# A nanobody against a dinitrogenase iron-molybdenum cofactor biosynthesis domain

A phenylalanine on a helix is the lone aromatic residue of this site, which otherwise mixes aliphatic, polar and charged side chains. The target is a dinitrogenase iron-molybdenum cofactor biosynthesis domain-containing protein, possibly just one domain of it, and the binder is a nanobody. All structures and binding effects here are computed, and none is measured experimentally.

Target sequence: MAKKIIIPVENQNGLEAKLAGHFGRAPYFAVIEMEENGELVSLKTVANFDEHFGGRGHAHDNILSEKPDIIIVYGMGPRGLASMAEAGVLVLKAQGNTVQEVLAAFRENKLEVIAEGCDHGHHCH

Starting nanobody: EVQLVESGGGLVQAGGSLRLSCVASGITVEGRFLAWYRQPPGNERDWVATILGDGTNYADSVKGRFTVSRDNAKNTLYLQMNSLEPEDTATYYCWDLWTSIWGQGTLVTVSS

A model of the two together, with the target as the first chain:
């Protein structure tokens, strides 16, 4: 069964698109469906409407409407991580500079989970 | 069909150790994206640990105390829990990414 992966990107260059540094301010998102064997079922690019139309701080909520299984990013703030945890979305730390490189690292099991929620002694509540 | 069955939970004193098992059927655990989650009483499930291929990742709250591993011959995922604290009290679940299947859970209670 395919899983839906979302990666924030700077442009619409498909597999060659460079990752955006910030999830919420990314101009685009790459939306990938991948089978367990690593085969890509689909790749599309969607605009971040909040970024393009002057929206405020809702990109992670808007992208959750795509119902992703996995988000791959360089980093995400605590509110974004909490939203993903509530939605059951895994957040992985990107390795590589392009969608193709990041997906290769994902297929090779090299990506780490970005910790979500609170731990005891240091939690936000 | 896919089933995951957790076991090894119980009552343990703070500072103690416990090993949880998750026996899989209908899938093979080798190379697979598997995770442990826990649900403290009255709370939502929290991520604990992931094993993906040979790589492992841990929530900050359990790093250095918990170790996830697998035994491919027994088709079993393990969670070794050391230096347990009362905050570790929860029902522990194993989970498979690709099928989205959860186990039934095993209760761990850590007393002070």
């Amino acid at each position: 069964m395919a899983k839906k992966i979302i990666i924030p990107v700077e442009n619409q260059n498909g597999l060659e698109a460079k990752l955006a540094g910030h999830f919420g301010r990314a101009p685009y998102f790459a939306v990938i469906e991948m089978e367990e064997n690593g085969e890509l079922v689909s790749l599309k690019t969607v605009a971040n409407f909040d970024e393009h139309f002057g929206g405020r701080g809702h990109a992670h909520d808007n992208i959750l409407s795509e119902k992703p299984d996995i988000i791959i990013v360089y980093g995400m703030g605590p509110r974004g991580l909490a939203s993903m945890a509530e939605a059951g979305v895994l957040v992985l730390k990107a390795q590589g500079n392009t969608v193709q490189e990041v997906l290769a690292a994902f297929r090779e099991n090299k990506l780490e989970v970005i910790a979500e929620g609170c731990d005891h002694g240091h939690h936000c509540h | 069909e896919v089933q995951l069955v957790e076991s090894g939970g119980g009552l343990v004193q703070a500072g103690g150790s416990l090993r949880l098992s998750c026996v899989a059927s209908g899938i093979t655990v080798e190379g697979r994206f598997l995770a442990w989650y826990r649900q403290p009483p009255g709370n939502e499930r929290d991520w604990v640990a992931t094993i993906l291929g040979d790589g492992t990742n841990y929530a900050d709250s359990v790093k250095g105390r918990f170790t996830v591993s697998r035994d491919n011959a027994k088709n079993t995922l393990y969670l070794q829990m050391n230096s347990l604290e009362p905050e570790d009290t929860a029902t522990y679940y194993c989970w498979d990414l690709w099928t989205s299947i959860w186990g039934q859970g095993t209760l761990v209670t850590v007393s002070s």

Numbering runs sequentially along each chain rather than by an antibody scheme. Each step makes one mutation in the nanobody and is compared with the baseline, the best design so far. The starting design has no reliably predicted pose.

## Position 100 in CDR3

We begin with S100Y, at a serine whose contacts cannot be assigned without a pose. The variant ranks worse and is set aside. Its placement is also uncertain, so no contact explains the result.

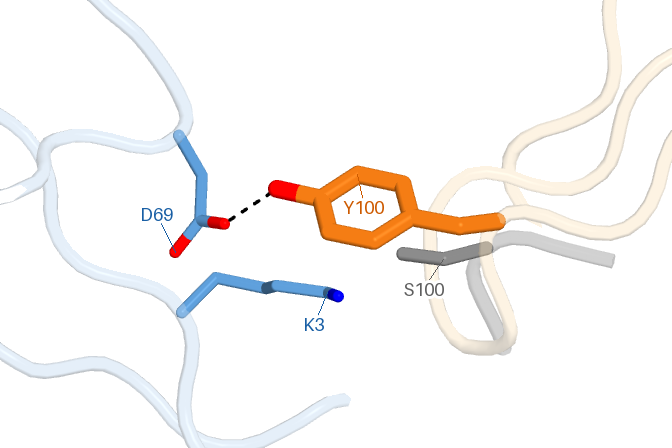
S100Y near target K3 and D69, with the old side chain gray, the new one orange and target residues blue. These views use one predicted model apiece and draw its polar contacts as dashes; the discussion ignores those that don't recur across predictions.

S100N replaces the same serine with a small amide. Predicted binding is stronger, and this becomes the baseline. A pose now emerges, with N100 just grazing target K3. So light a touch hardly accounts for the gain, and the asparagine may act through the shape of CDR3.

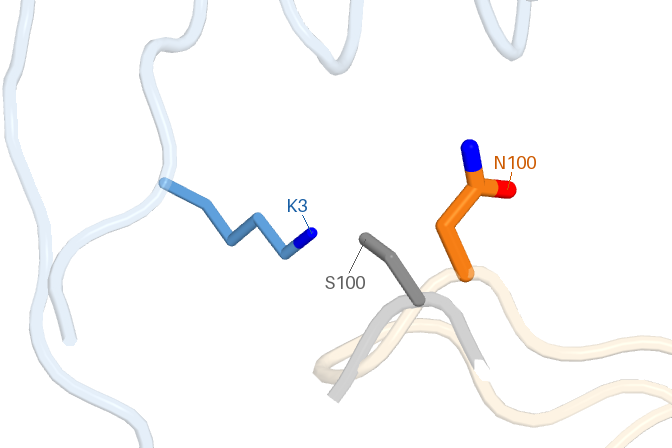
S100N beside target K3.

## CDR1 and the hydrophobic patch

F33P removes a ring that rests against target L90 and F106. The modelled interface deteriorates sharply, and no dependable pose remains. Proline offers much less surface and constrains the backbone, either of which could unsettle the loop.

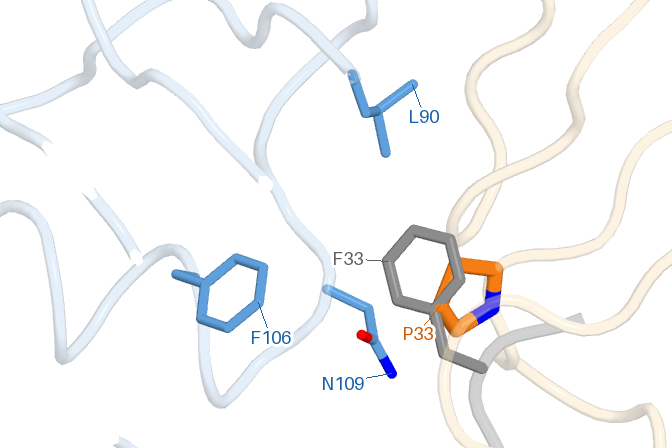
F33P with target L90, F106 and N109.

F33L puts an aliphatic side chain in place of that ring over L90 and F106. It is predicted to impair binding, though less than proline, and the pose is again uncertain. Hydrophobicity alone seems insufficient: the patch probably needs the reach and flat face of phenylalanine, which stays.

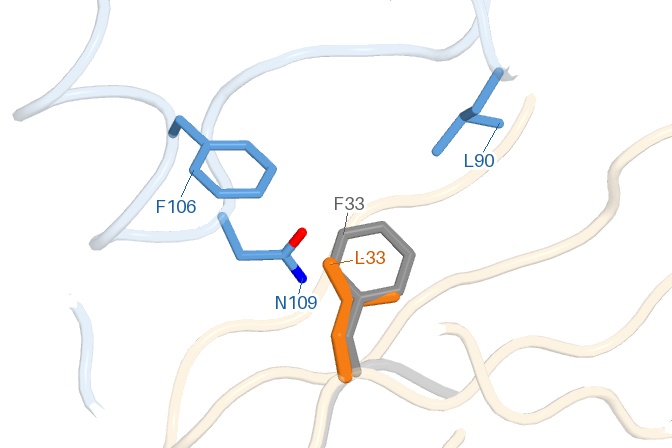
F33L with target L90, F106 and N109.

## Around the patch: CDR2, CDR3 and CDR1

N57H changes a CDR2 asparagine that hydrogen-bonds to the backbone of target L111 and lies against E112. The design ranks far worse, with no trustworthy placement. Histidine can form hydrogen bonds too, but its larger, rigid ring may not fit the geometry this backbone requires.

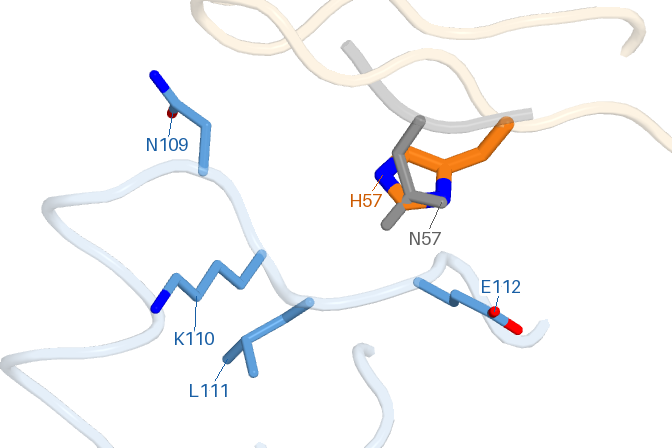
N57H alongside target N109, K110, L111 and E112.

In CDR3, L97 contacts target I70 and makes a backbone hydrogen bond to K3. With L97I, predicted binding is weaker. The hydrogen bond survives, but the side chain now meets L90 instead of I70. Branching closer to the backbone apparently redirects it into a poorer fit, so leucine is retained.

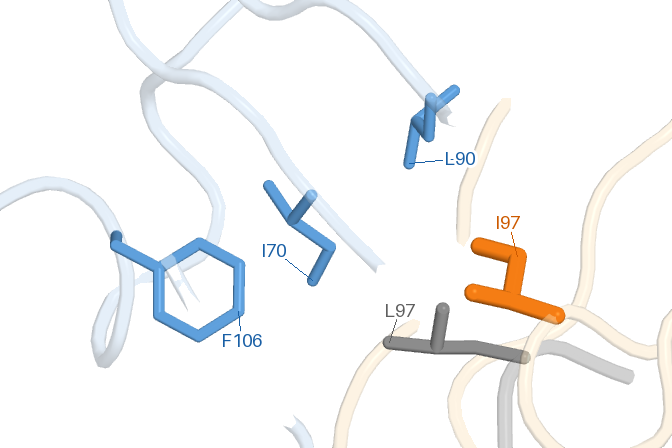
L97I among target I70, L90 and F106.

R32L takes away a CDR1 arginine that forms a salt bridge with target E36. Predicted binding is much weaker, and the pose becomes unreliable. Leucine cannot pair with a carboxylate, which suggests that the charge pair helps hold the nanobody in place.

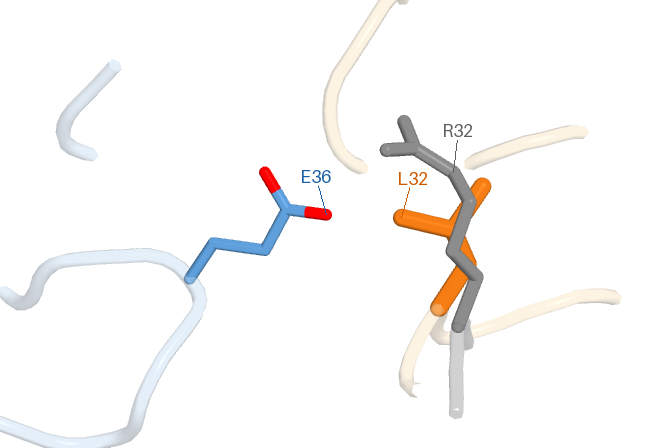
R32L opposite target E36.

## CDR2 and the end of the helix

Y58G strips the side chain from a tyrosine that has no persistent contact with the target. The modelled interface improves, and the mutation joins N100 in the baseline. Glycine makes no steady contact either, so the effect is presumably indirect, perhaps through more freedom for neighbouring N57.

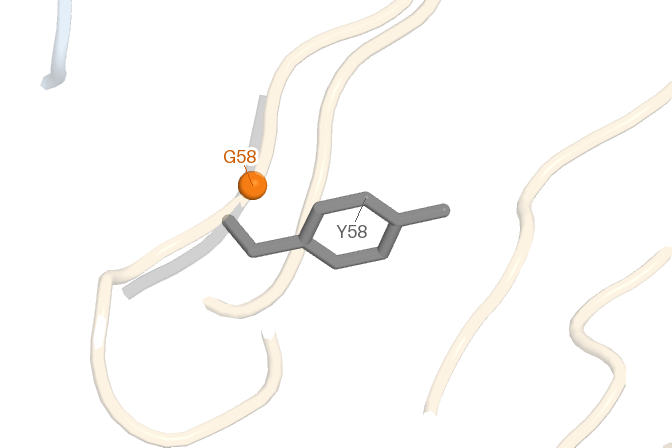
Y58G, with no target residue close enough to be drawn.

G53R adds a long, charged side chain at a glycine that likewise lacks a steady partner. This is predicted to improve binding and is carried forward. R53 lies against target E108 and forms a backbone-to-backbone hydrogen bond with N109.

The pose also shifts. The backbone of binder R32 now bonds to N109, and F33 exchanges F106 for L92 and N109, while R32 loses its packing against E36 and framework W47 leaves E112. The benefit may come from this reseating as much as from the arginine's own contacts.

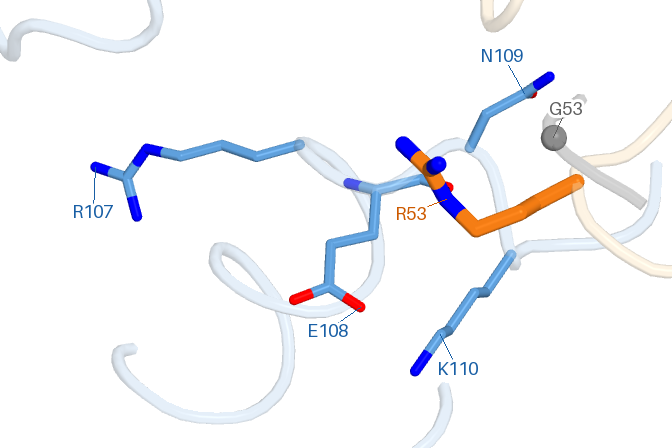
G53R near target R107, E108, N109 and K110, with the old binder laid onto the new pose.

R53L swaps that arginine, with its contacts to E108 and N109, for a nonpolar residue. The variant ranks far worse and cannot be placed with confidence. Leucine still has the backbone atoms for the hydrogen bond, so the likely trouble is a greasy side chain in polar surroundings.

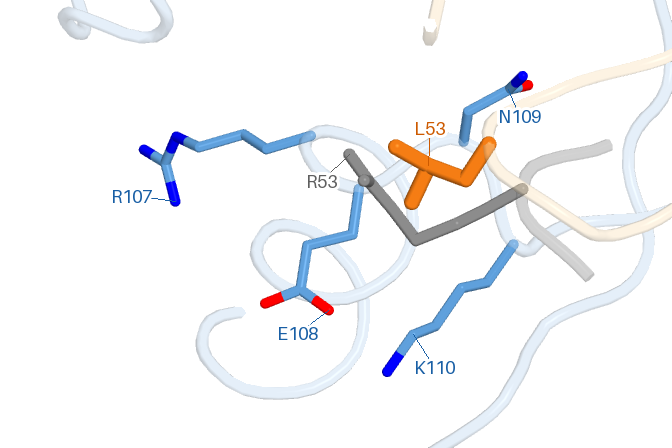
R53L laid onto the earlier design's pose, near target R107, E108, N109 and K110.

## CDR3 beside the lysine

N100D turns the amide that brushes target K3 into a carboxylate. Predicted binding strengthens, and D100 enters the baseline. It still only skims K3, with no salt bridge, although a longer-range attraction to the lysine is plausible. Elsewhere, binder W95 gains contact with L90, while R32 and I51 lose their backbone hydrogen bonds to N109.

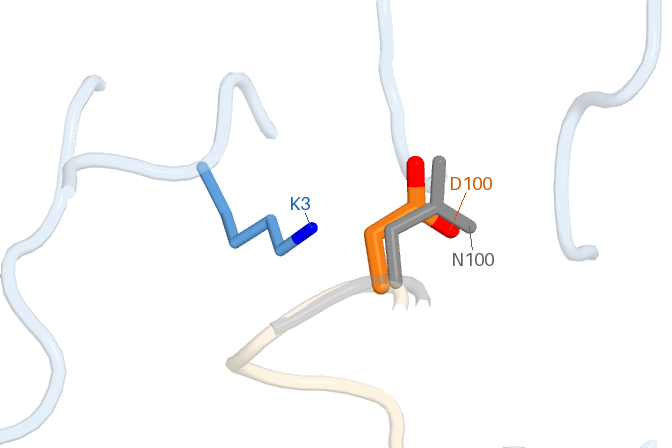
N100D beside target K3.

## The target's loop and strands

T50Q lengthens a CDR2 residue that scarcely reaches target V113. The ranking is essentially unchanged, so threonine stays. Q50 hydrogen-bonds to the backbone of L111 and V113 and presses against E112 and V113. Binder R32 and I51 regain their backbone bonds to N109 as G31 loses its own. The added contacts bring no net benefit, perhaps because ordering and desolvating a glutamine costs as much as they return.

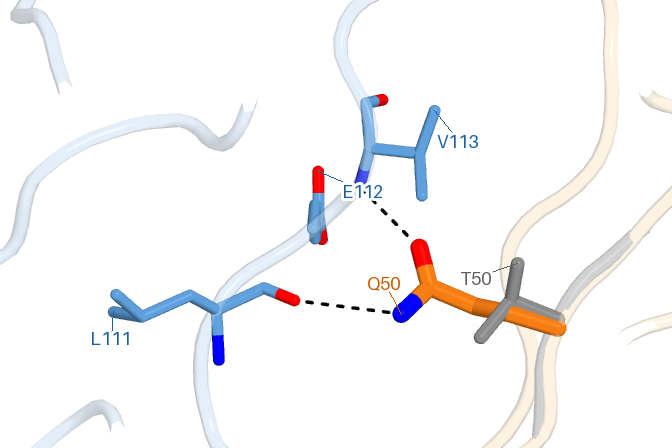
T50Q facing target L111, E112 and V113.

W98R replaces a CDR3 tryptophan that spreads across target K3, M34, E35, E36 and F106. The modelled interface deteriorates badly, leaving no credible pose. Arginine might seem suited to the glutamates, but it probably cannot stand in for a broad ring against the methionine and phenylalanine, and it brings positive charge near K3.

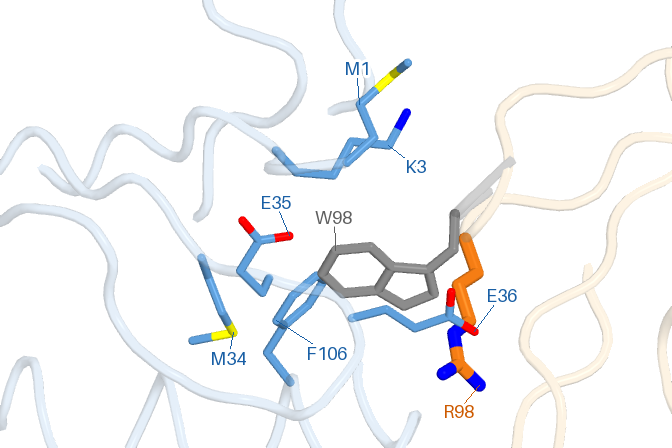
W98R laid onto the earlier design's pose, with target M1, K3, M34, E35, E36 and F106.

L52Y enlarges a CDR2 leucine that sits on target L111 and E112. The mutation is predicted to impair binding severely. Y52 contacts K110 and E112 and hydrogen-bonds to E112, but no longer rests on L111. Binder T50 gains packing against V113, while N57 loses it against E112. The ring seems too large for this spot, and its hydrogen bond does not make up for the disturbed fit.

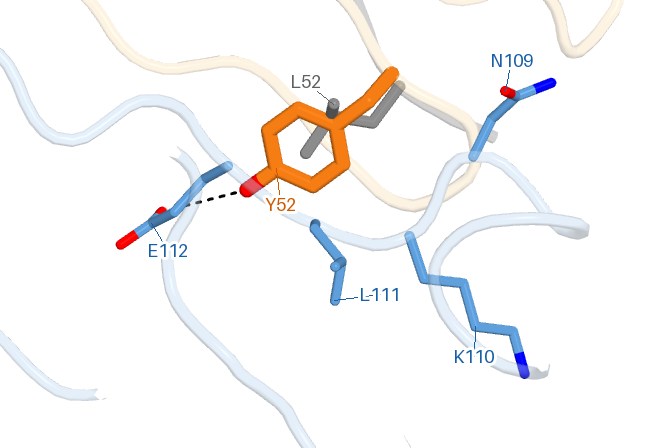
L52Y against target N109, K110, L111 and E112.

## The helix end and the hydrophobic patch

In the current baseline, R53 lies against target E108 and N109 and hydrogen-bonds to the backbone of each. R53T leaves predicted binding about the same, and arginine is kept. Threonine preserves both hydrogen bonds without the packing, and the backbone bond to N109 passes from binder G31 to R32. Taken with the glycine and leucine results, this suggests that a polar side chain matters more here than length or positive charge.

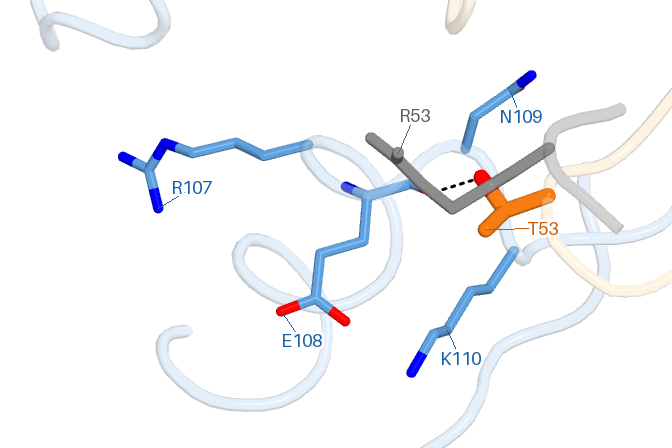
R53T near target R107, E108, N109 and K110.

L97Q puts an amide in place of the leucine that now touches target I70 and F106 and still bonds to K3 through its backbone. The design ranks much worse, and its pose is no longer reliable. A polar group is probably poorly accommodated between these hydrophobic residues, where even isoleucine falls short of leucine.

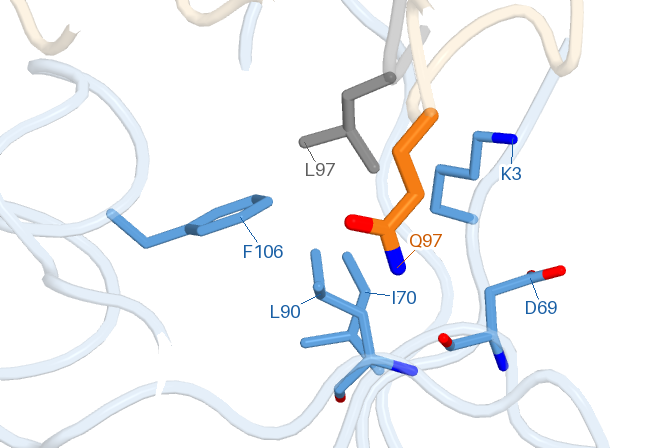
L97Q laid onto the earlier design's pose, with target K3, D69, I70, L90 and F106.

## What the target wants

The best design carries G53R, Y58G and S100D, the last reached by way of asparagine. It ranks far better than the start and has a confidently predicted interface.

Final nanobody: EVQLVESGGGLVQAGGSLRLSCVASGITVEGRFLAWYRQPPGNERDWVATILRDGTNGADSVKGRFTVSRDNAKNTLYLQMNSLEPEDTATYYCWDLWTDIWGQGTLVTVSS

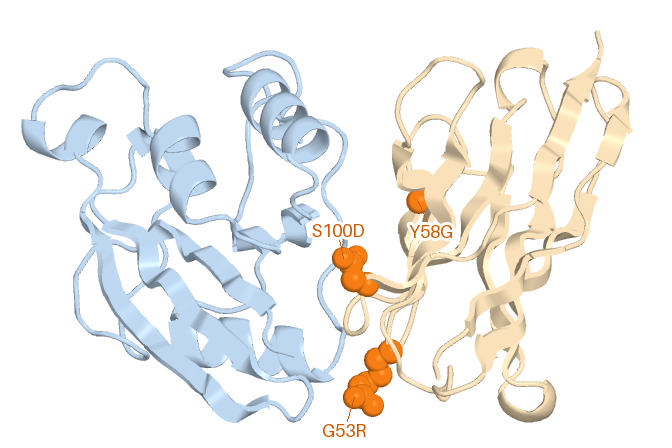
The final complex, with the target pale blue, the binder pale orange and side chains that differ from the start as orange spheres.

The predictions favor a closely fitted hydrophobic centre. Binder W98 covers M34, F106 and their charged neighbours, L97 meets I70 and F106, and F33 rests on L90, L92 and N109. These positions appear to need a broad ring at 98, leucine's particular shape at 97 and an aromatic at 33. W95 on L90 and W47 on V113 and A115 add further packing, though neither was varied.

Around this centre, the models prefer a positive residue at 32 to pair with target E36, a compact hydrophobe at 52 against L111, and a small amide at 57, which ends up bonding to the backbone of V113. Position 53 suits a polar residue, arginine or threonine, that can engage the backbone of E108 and N109. Glycine at 58 and aspartate at 100 are also favored, despite little or no direct contact.

The changes to avoid, on these predictions, are polar or charged residues in the hydrophobic centre, a smaller side chain at 33, leucine at 32 or 53, and bulkier rings at 52, 57 or 100. Extra hydrogen bonds alone, as at positions 50 and 52, are no assurance of stronger predicted binding.